# Reshaping a nanobody against a Bacillales HMA domain-containing protein

Target, an HMA domain-containing protein from Bacillales (possibly one domain of it): MAEATLHVTDANSAESIQALEGILKDLHGVERALVDTSDGEVKIQYDDTLVSQERIVITLQQHGFHLQ

Starting nanobody: EVQLVESGGGLVQPGRSLTLSCAASGFTSSSWITTWYRQAPGKQRELVAFITDTNIYYADSVKGRFTISRDNAKNSIYLQMNSLRPEDTALYYCAAISDDHHSPGRDISYWGQGTQVTVSS

Predicted starting complex, target first:
């Protein structure tokens, strides 16, 4: 089990956070995501034998999220 | 078979530049994510940058200083590193990631051996 920390500047409302969490939950291999609403920090626990950090980032970008 | 070979590392002074190269072979017509990672002794592996046909990503620690690019004619991926700092010292290696045709939704990763970058006075 691996962990990634991403900064997602658009994760700043209940609606955008809920959308973000839904996208991550649908990725095969992502176990949980924790969003800090104060700075947009997202900590993601995932199985790196199933999904890559790169795939997680690309998926968020494709759904219109901006990462720092 | 996919093979990745890094080059261009070395010892440089702070504030200088280096260009890393990753020569790739064995790619098919599949979409590929190509990535630069780095790992300093005693630290976790860090994703530095990746590039696809449509996406580019940089870690915050290198944004504005590093540029990833790809030359499809040479099957090569590059990392231009400007304004180097001692904290950029690490083994830099490239990776290529593709979807697993036999297990859809699972990634297959290929890794190079690494090239050492040391930034010191």
């Amino acid at each position: 089990m691996a962990e990634a920390t991403l900064h997602v500047t658009d994760a700043n409302s209940a609606e955008s956070i809920q959308a973000l969490e839904g996208i991550l939950k649908d990725l095969h291999g992502v176990e949980r995501a924790l969003v800090d609403t104060s700075d947009g920090e997202v900590k993601i626990q995932y199985d790196d034998t199933l999904v890559s950090q790169e795939r997680i980032v690309i998926t968020l970008q494709q759904h219109g999220f901006h990462l720092q | 078979e996919v093979q990745l070979v890094e080059s261009g590392g070395g010892l440089v002074q702070p504030g200088r530049s280096l260009t890393l190269s990753c020569a790739a072979s064995g790619f098919t017509s599949s979409s590929w994510i190509t990535t630069w990672y780095r790992q300093a002794p005693g630290k976790q592996r860090e994703l530095v940058a990746f590039i696809t046909d449509t996406n580019i990503y940089y870690a915050d620690s290198v944004k504005g200083r590093f540029t990833i690019s790809r030359d499809n004619a040479k099957n090569s991926i590059y990392l231009q590193m400007n304004s180097l700092r001692p904290e950029d010292t690490a083994l830099y290696y490239c990776a290529a990631i593709s979807d697993d045709h036999h297990s859809p939704g699972r990634d297959i990763s290929y890794w190079g051996q690494g090239t050492q970058v040391t930034v010191s006075s």

The site centred on a target helix carrying Glu54, Arg55, Val57, Ile58 and Gln61, together with the preceding loop from Thr49 to Ser52. The nanobody's CDR1 and framework surrounded target Glu54, CDR2 covered the helix's hydrophobic patch, and CDR3 reached the loop. All structures and binding effects described here were computed, not observed.

Each variant was built on the best design so far, called the parent, and compared with it. Mutated residues are always the binder's, and numbering is sequential along each chain rather than by an antibody scheme.

## CDR3 and the start of the target helix

The first variant combined I97Q and D100S. Ile97 had rested against target Ser52 and Glu54, while Asp100 had no consistent partner. Given these mutations, the model expected improved binding, and this variant became the parent.

Gln97 hydrogen-bonded to both target residues, suggesting that an amide suited this polar spot better than a hydrocarbon. Ser100 grazed target Arg55 and may also have contributed. Elsewhere, binder Asp60 gained a hydrogen bond to target His7, and the binder's Ser98 backbone gained one to target Arg55. Binder Tyr37 lost its packing against target Glu54, and binder Asp107 a hydrogen bond to target Ser52.

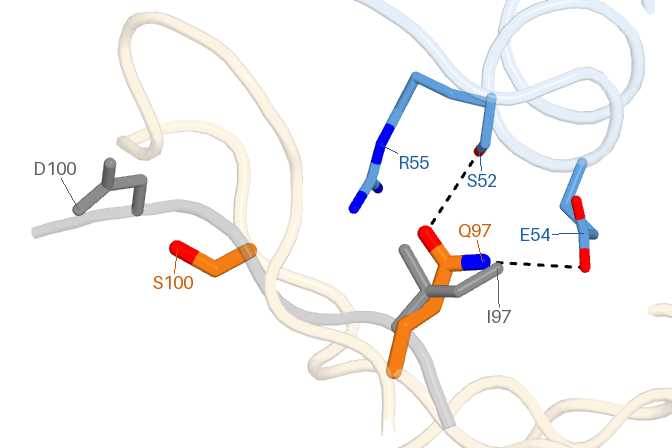
I97Q and D100S beside target Ser52, Glu54 and Arg55, with old side chains gray, new ones orange and target residues blue. Only one of the repeated predictions is pictured each time, with dashes for its possible hydrogen bonds; a bond that most other predictions lack is treated as absent in the text.

S100W and R106V replaced the serine near target Arg55 and an arginine lying against target Thr49. For this variant, binding probably deteriorated sharply. No reliable binding arrangement emerged, so new contacts were unknown. Tryptophan may have crowded the loop, or valine may have lacked arginine's reach.

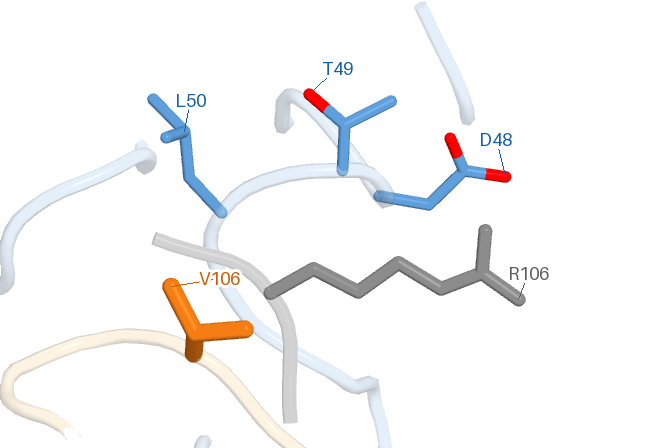
R106V overlaid on the parent's pose, near target Asp48, Thr49 and Leu50.

F50K, D99Q and R106W altered the ring covering target Glu54, Val57 and Ile58, a salt bridge to target Arg55, and the contact with target Thr49, respectively. The change was predicted to hurt binding badly. The pose was uncertain, but placing lysine's charge on a hydrophobic patch was a plausible cost.

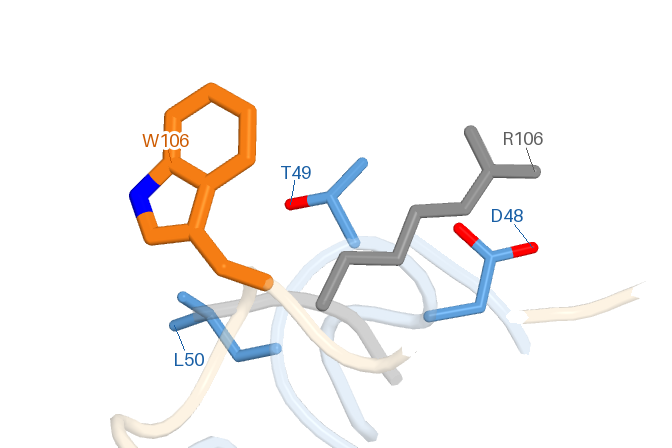
R106W overlaid on the parent's pose, near target Asp48, Thr49 and Leu50.

N55G, Q97I and R106E came next. Asn55 had hydrogen-bonded to target Gln61, and Gln97 to target Ser52 and Glu54, while Arg106 had touched target Thr49. With these mutations, the binder likely ranked far below the parent. It could not be placed reliably, perhaps because glycine and isoleucine offer no side-chain hydrogen bonds.

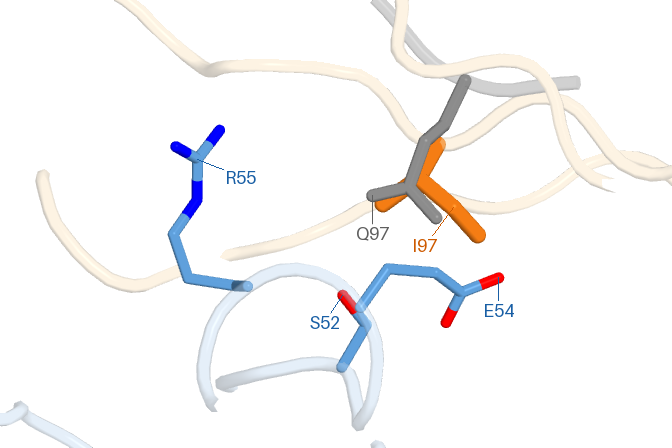
Q97I beside target Ser52, Glu54 and Arg55.

T35K, D99W and H101N changed a threonine hydrogen-bonded to target Glu54, the aspartate paired with target Arg55, and a histidine brushing that arginine. The model expected greatly diminished binding and gave no dependable contacts. Although lysine complements glutamate in charge, it may have been too long for threonine's place.

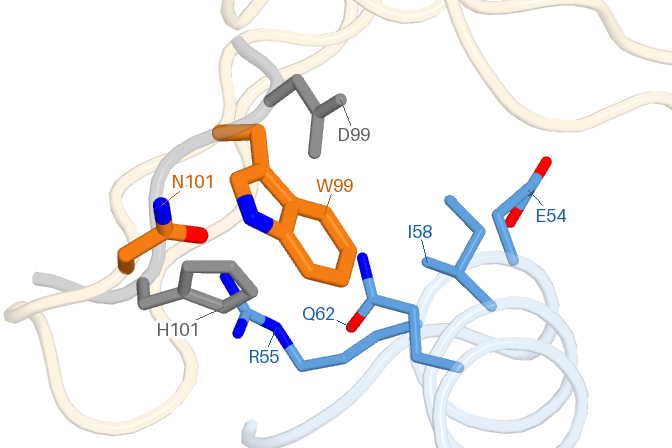
D99W and H101N near target Glu54, Arg55, Ile58 and Gln62.

## CDR2 and the hydrophobic patch

N55D, Y57L and G105A affected the hydrogen bond to target Gln61, a ring lying on target Val57 and Leu67, and a glycine skimming target Thr49 and Leu50. Binding probably deteriorated severely. The geometry was unresolved, though leucine may have covered the patch less well than tyrosine's broad ring.

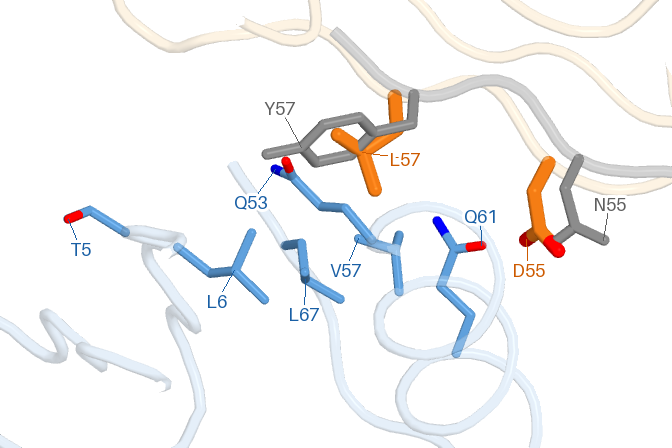
Y57L and N55D overlaid on the parent's pose, near target Val57, Gln61 and Leu67.

F50L, N55G and I56V all fell in CDR2. Phe50 had covered target Glu54, Val57 and Ile58, while Asn55 bonded to target Gln61 and Ile56 just reached it. The change was predicted to hurt binding greatly, and left no trustworthy pose. Every replacement was smaller, which may have loosened the fit against the helix.

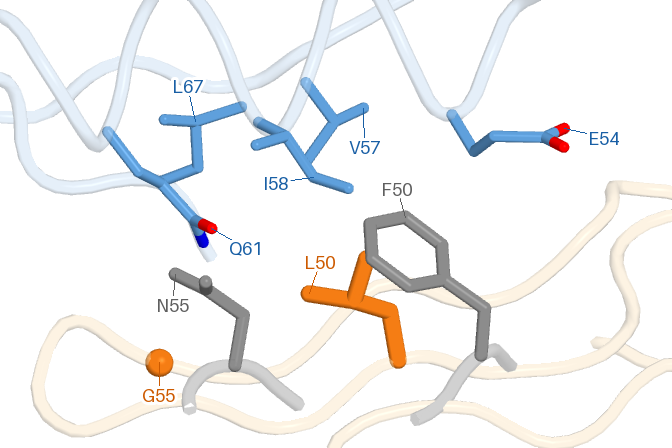
F50L and N55G near target Glu54, Val57, Ile58 and Gln61.

S31N, at a position without a regular target contact, accompanied N55G and Q97I, which removed the amides bonded to target Gln61, Ser52 and Glu54. This binder likely ranked below the parent. Its contacts were uncertain, but the lost hydrogen bonds again offered a possible explanation.

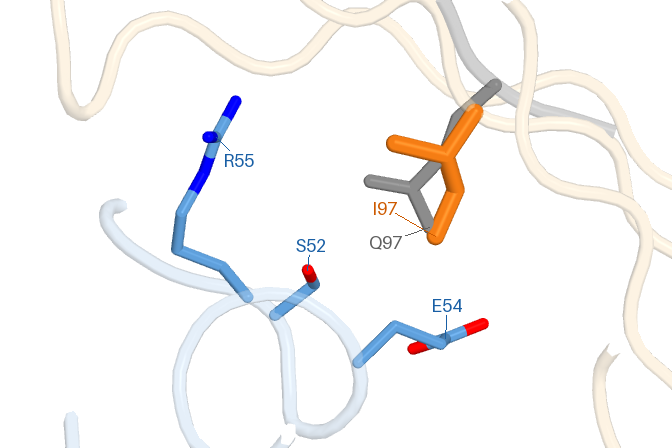
Q97I beside target Ser52, Glu54 and Arg55.

F50L and I56L put leucine in place of both the ring over the target helix and the isoleucine grazing target Gln61. Given this pair, the model expected much weaker binding and settled on no clear arrangement. Both positions stayed hydrophobic, which suggested that shape mattered too.

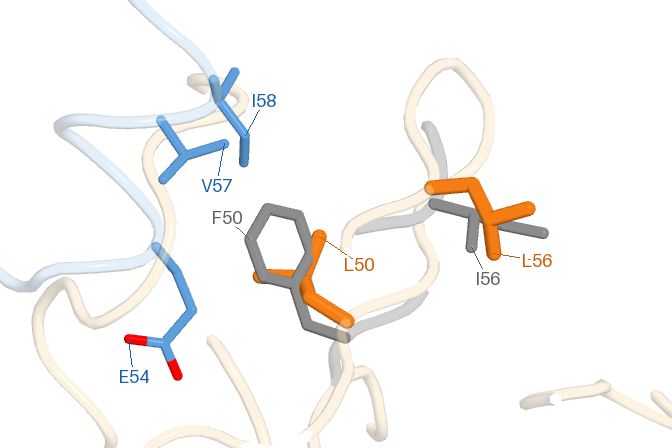
F50L and I56L overlaid on the parent's pose, near target Glu54, Val57 and Ile58.

Y57A and S98R trimmed the ring on target Val57 and Leu67 and enlarged a residue whose backbone bonded to target Arg55. For this variant, binding probably deteriorated steeply. With no firm pose, lost packing and repulsion between the arginines both remained possible causes.

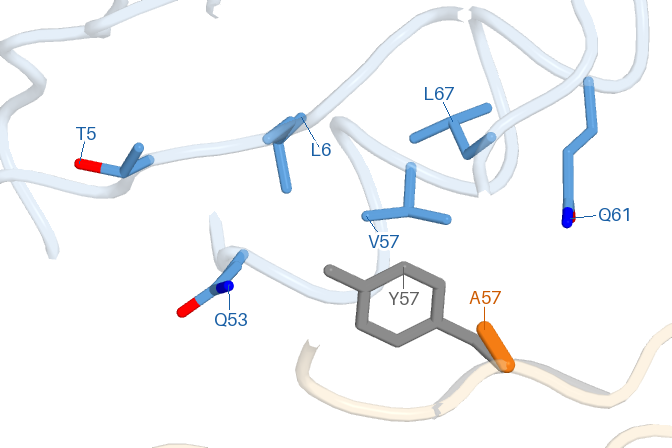
Y57A overlaid on the parent's pose, near target Gln53, Val57 and Leu67.

I56L, Y57Q and D99Q altered the light touch on target Gln61, the packing against target Val57 and Leu67, and the salt bridge to target Arg55. The change hurt predicted binding considerably. New contacts could not be assigned, but polar glutamine was plausibly a poor substitute for the tyrosine ring.

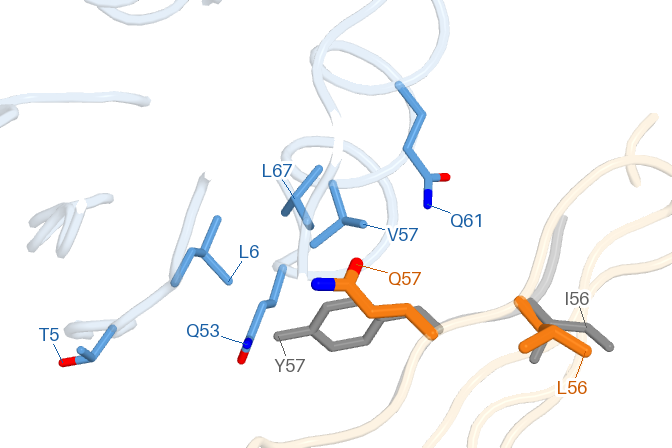
Y57Q and I56L overlaid on the parent's pose, near target Val57, Gln61 and Leu67.

## Around target Glu54 and Arg55

T35N and D107N placed amides where threonine had hydrogen-bonded to target Glu54 and aspartate had formed a salt bridge with target Arg55. With these mutations, the binder likely ranked below the parent. Its placement was doubtful. Asn107 kept aspartate's shape without its charge, which may have weakened the attraction.

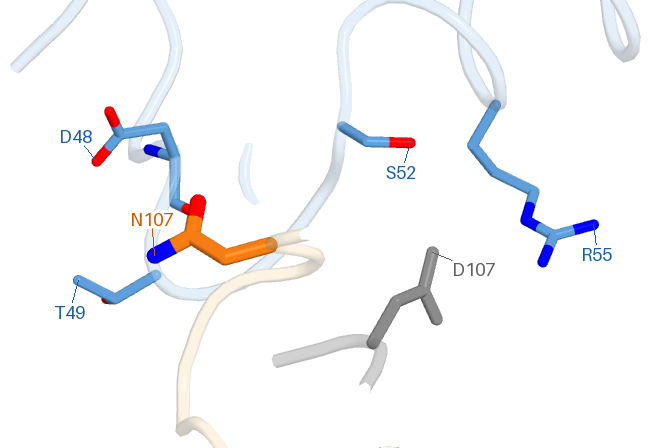
D107N overlaid on the parent's pose, near target Thr49, Ser52 and Arg55.

I33V and D99S shortened a side chain touching target Glu54 and Ile58 and removed a charge paired with target Arg55. The model expected markedly diminished binding, without a convincing pose. Valine may have left a gap against the helix, although its effect could not be separated from serine's.

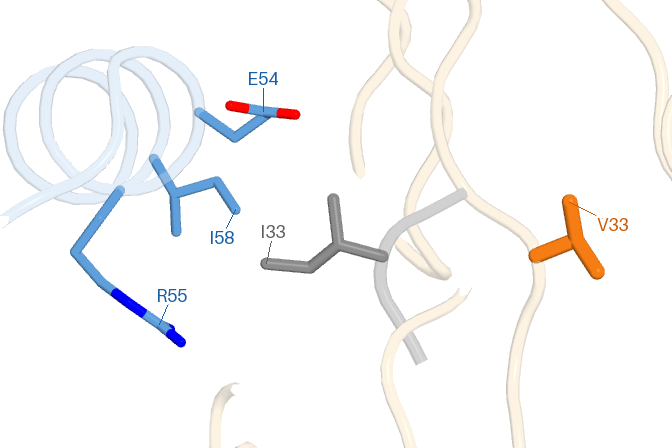
I33V overlaid on the parent's pose, near target Glu54, Arg55 and Ile58.

Q97Y and D107G replaced the glutamine bonded to target Ser52 and Glu54 and an aspartate bridging to target Arg55. Binding probably deteriorated greatly, and the interface was left undefined. Tyrosine may have been too bulky, while glycine gave up the charge and could have made CDR3 floppier.

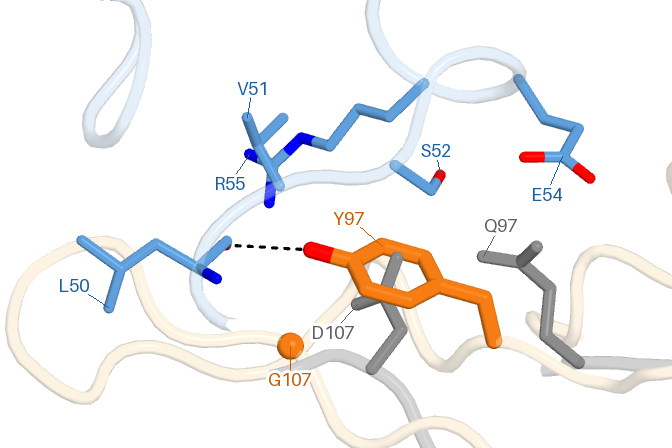
Q97Y and D107G near target Leu50, Ser52, Glu54 and Arg55.

I33F, T34M and S109H were tried together. Ile33 had lain against target Glu54 and Ile58, whereas Thr34 and Ser109 had no lasting target contacts. The change was predicted to help binding, and all three mutations passed into the new parent.

Phe33 kept isoleucine's partners and also reached target Arg55. His109 packed against target Glu54 and hydrogen-bonded to it, while Met34 found no regular partner. Binder Tyr37, Asn55 and Asp107 gained packing against target Glu54, Ile58 and Val51, respectively, although binder Gln97 lost its bond to target Glu54. Fuller coverage of the helix plausibly explained the gain, but no single mutation could be credited.

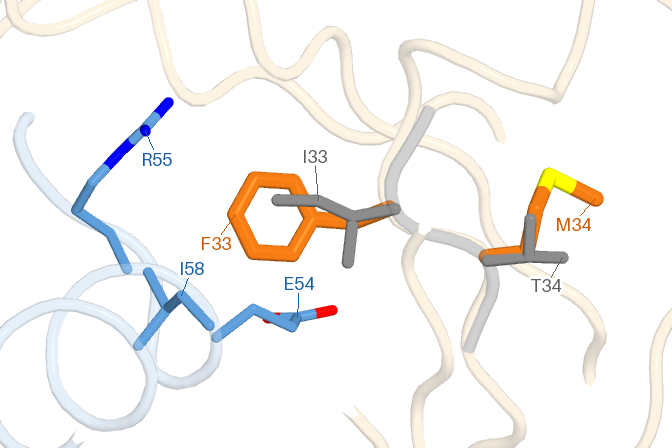
I33F and T34M near target Glu54, Arg55 and Ile58.

## The CDR loops and the rim of the site

T54E, D99F and H101S changed a threonine without a stable target contact, an aspartate paired with target Arg55, and the histidine lightly touching that arginine. This binder likely ranked far below its parent. No reliable pose was available to show which mutation was responsible.

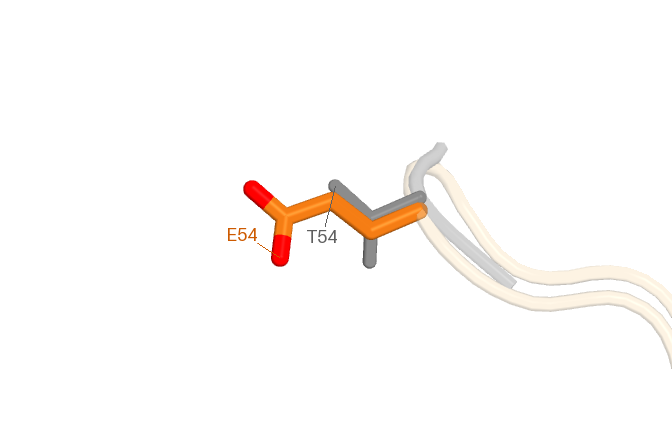
T54E overlaid on the parent's pose, with no target residue close enough to draw.

D99F was then paired with I108Y. Asp99 had bridged to target Arg55, while Ile108 had no consistent partner. Given these mutations, the model expected much weaker binding. The contacts were unresolved, though two new aromatic rings might have distorted CDR3.

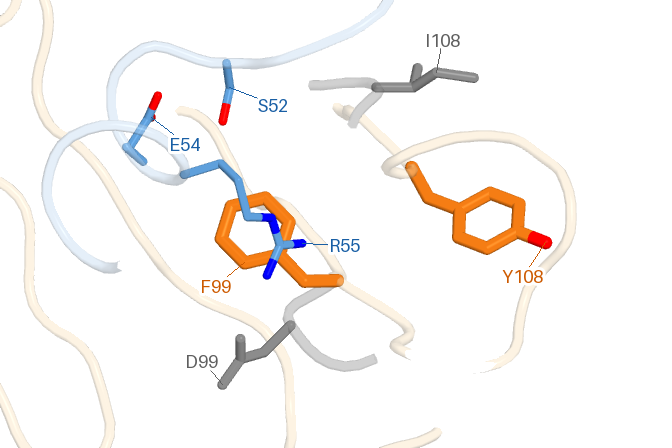
D99F and I108Y overlaid on the parent's pose, near target Ser52, Glu54 and Arg55.

T54E, D99L and P104Y removed the same salt bridge to target Arg55 and changed two residues, Thr54 and Pro104, that lacked persistent target contacts. For this variant, binding probably improved, and it became the parent.

Leu99 hydrogen-bonded to target Arg55 through its backbone, and binder Asp60 gained packing against target Gln68. The binder's new Glu54 and Tyr104 did not steadily engage the target. The salt bridge from position 99 therefore appeared dispensable in this combination, but the contacts did not clearly explain the gain.

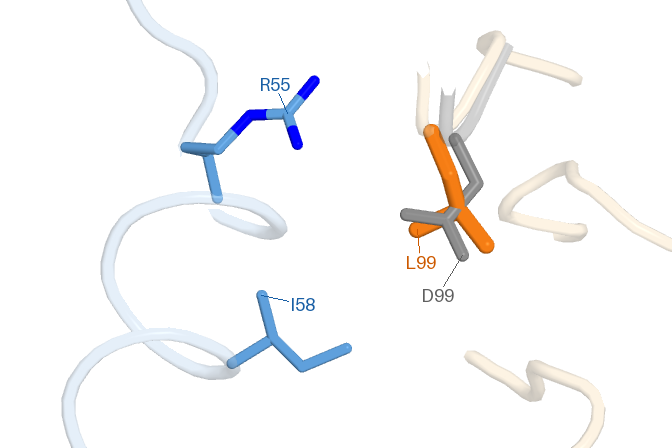
D99L near target Arg55 and Ile58.

T35H, Y57M and D107W replaced the threonine bonded to target Glu54, the ring on target Val57 and Leu67, and an aspartate that engaged target Leu50, Val51, Ser52 and Arg55. The change was predicted to hurt binding severely, so the parent stayed. No credible pose emerged. Tryptophan could not reproduce aspartate's charged network, and the other mutations may have added to the cost.

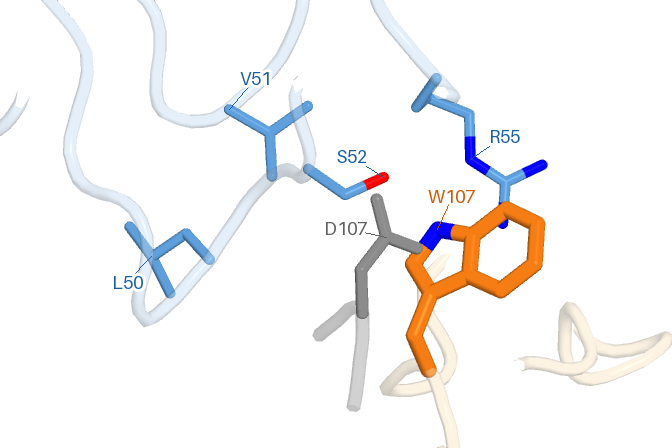
D107W overlaid on the parent's pose, near target Leu50, Val51, Ser52 and Arg55.

## The whole interface

The best design overall: EVQLVESGGGLVQPGRSLTLSCAASGFTSSSWFMTWYRQAPGKQRELVAFITDENIYYADSVKGRFTISRDNAKNSIYLQMNSLRPEDTALYYCAAQSLSHHSYGRDIHYWGQGTQVTVSS

It carried I33F, T34M, T54E, I97Q, D99L, D100S, P104Y and S109H. Its predicted binding was far better than the starting nanobody's, and its interface was modelled with moderate confidence.

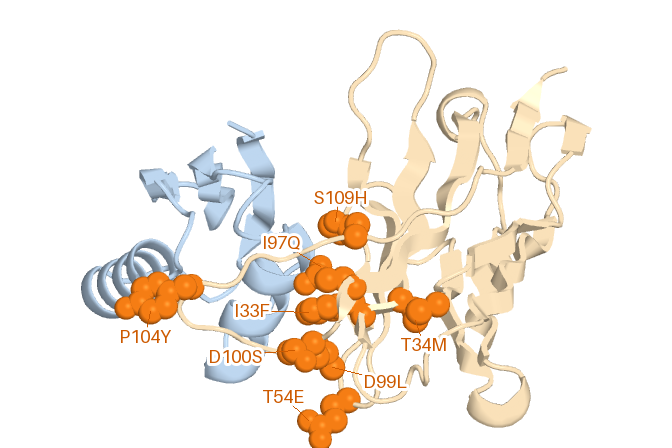
The final complex, with the target pale blue, the binder pale orange and side chains that differ from the start as orange spheres.

Because mutations always came in groups, the preferences at individual positions remained inferences. Around target Glu54, the predictions favored hydrogen-bonding side chains, namely binder Thr35, Tyr37 and His109, with binder Gln97 bonding to neighbouring target Ser52. Along the helix they favored aromatic cover, with binder Phe33 on target Ile58 and binder Phe50 and Tyr57 on target Val57. An amide at binder position 55 appeared to suit target Gln61.

In CDR3, the favored designs kept a small, acidic Asp107, which tied the target loop to target Arg55. The best design also held that arginine through the backbone of binder residues 98 to 100, without needing a charge at position 99.

The predictions disfavored combinations that removed the binder's rings at positions 50 or 57, or replaced its Thr35, Asn55, Gln97, Arg106 or Asp107. Variants with large aromatic side chains at binder positions 99 or 100 were also expected to bind less well.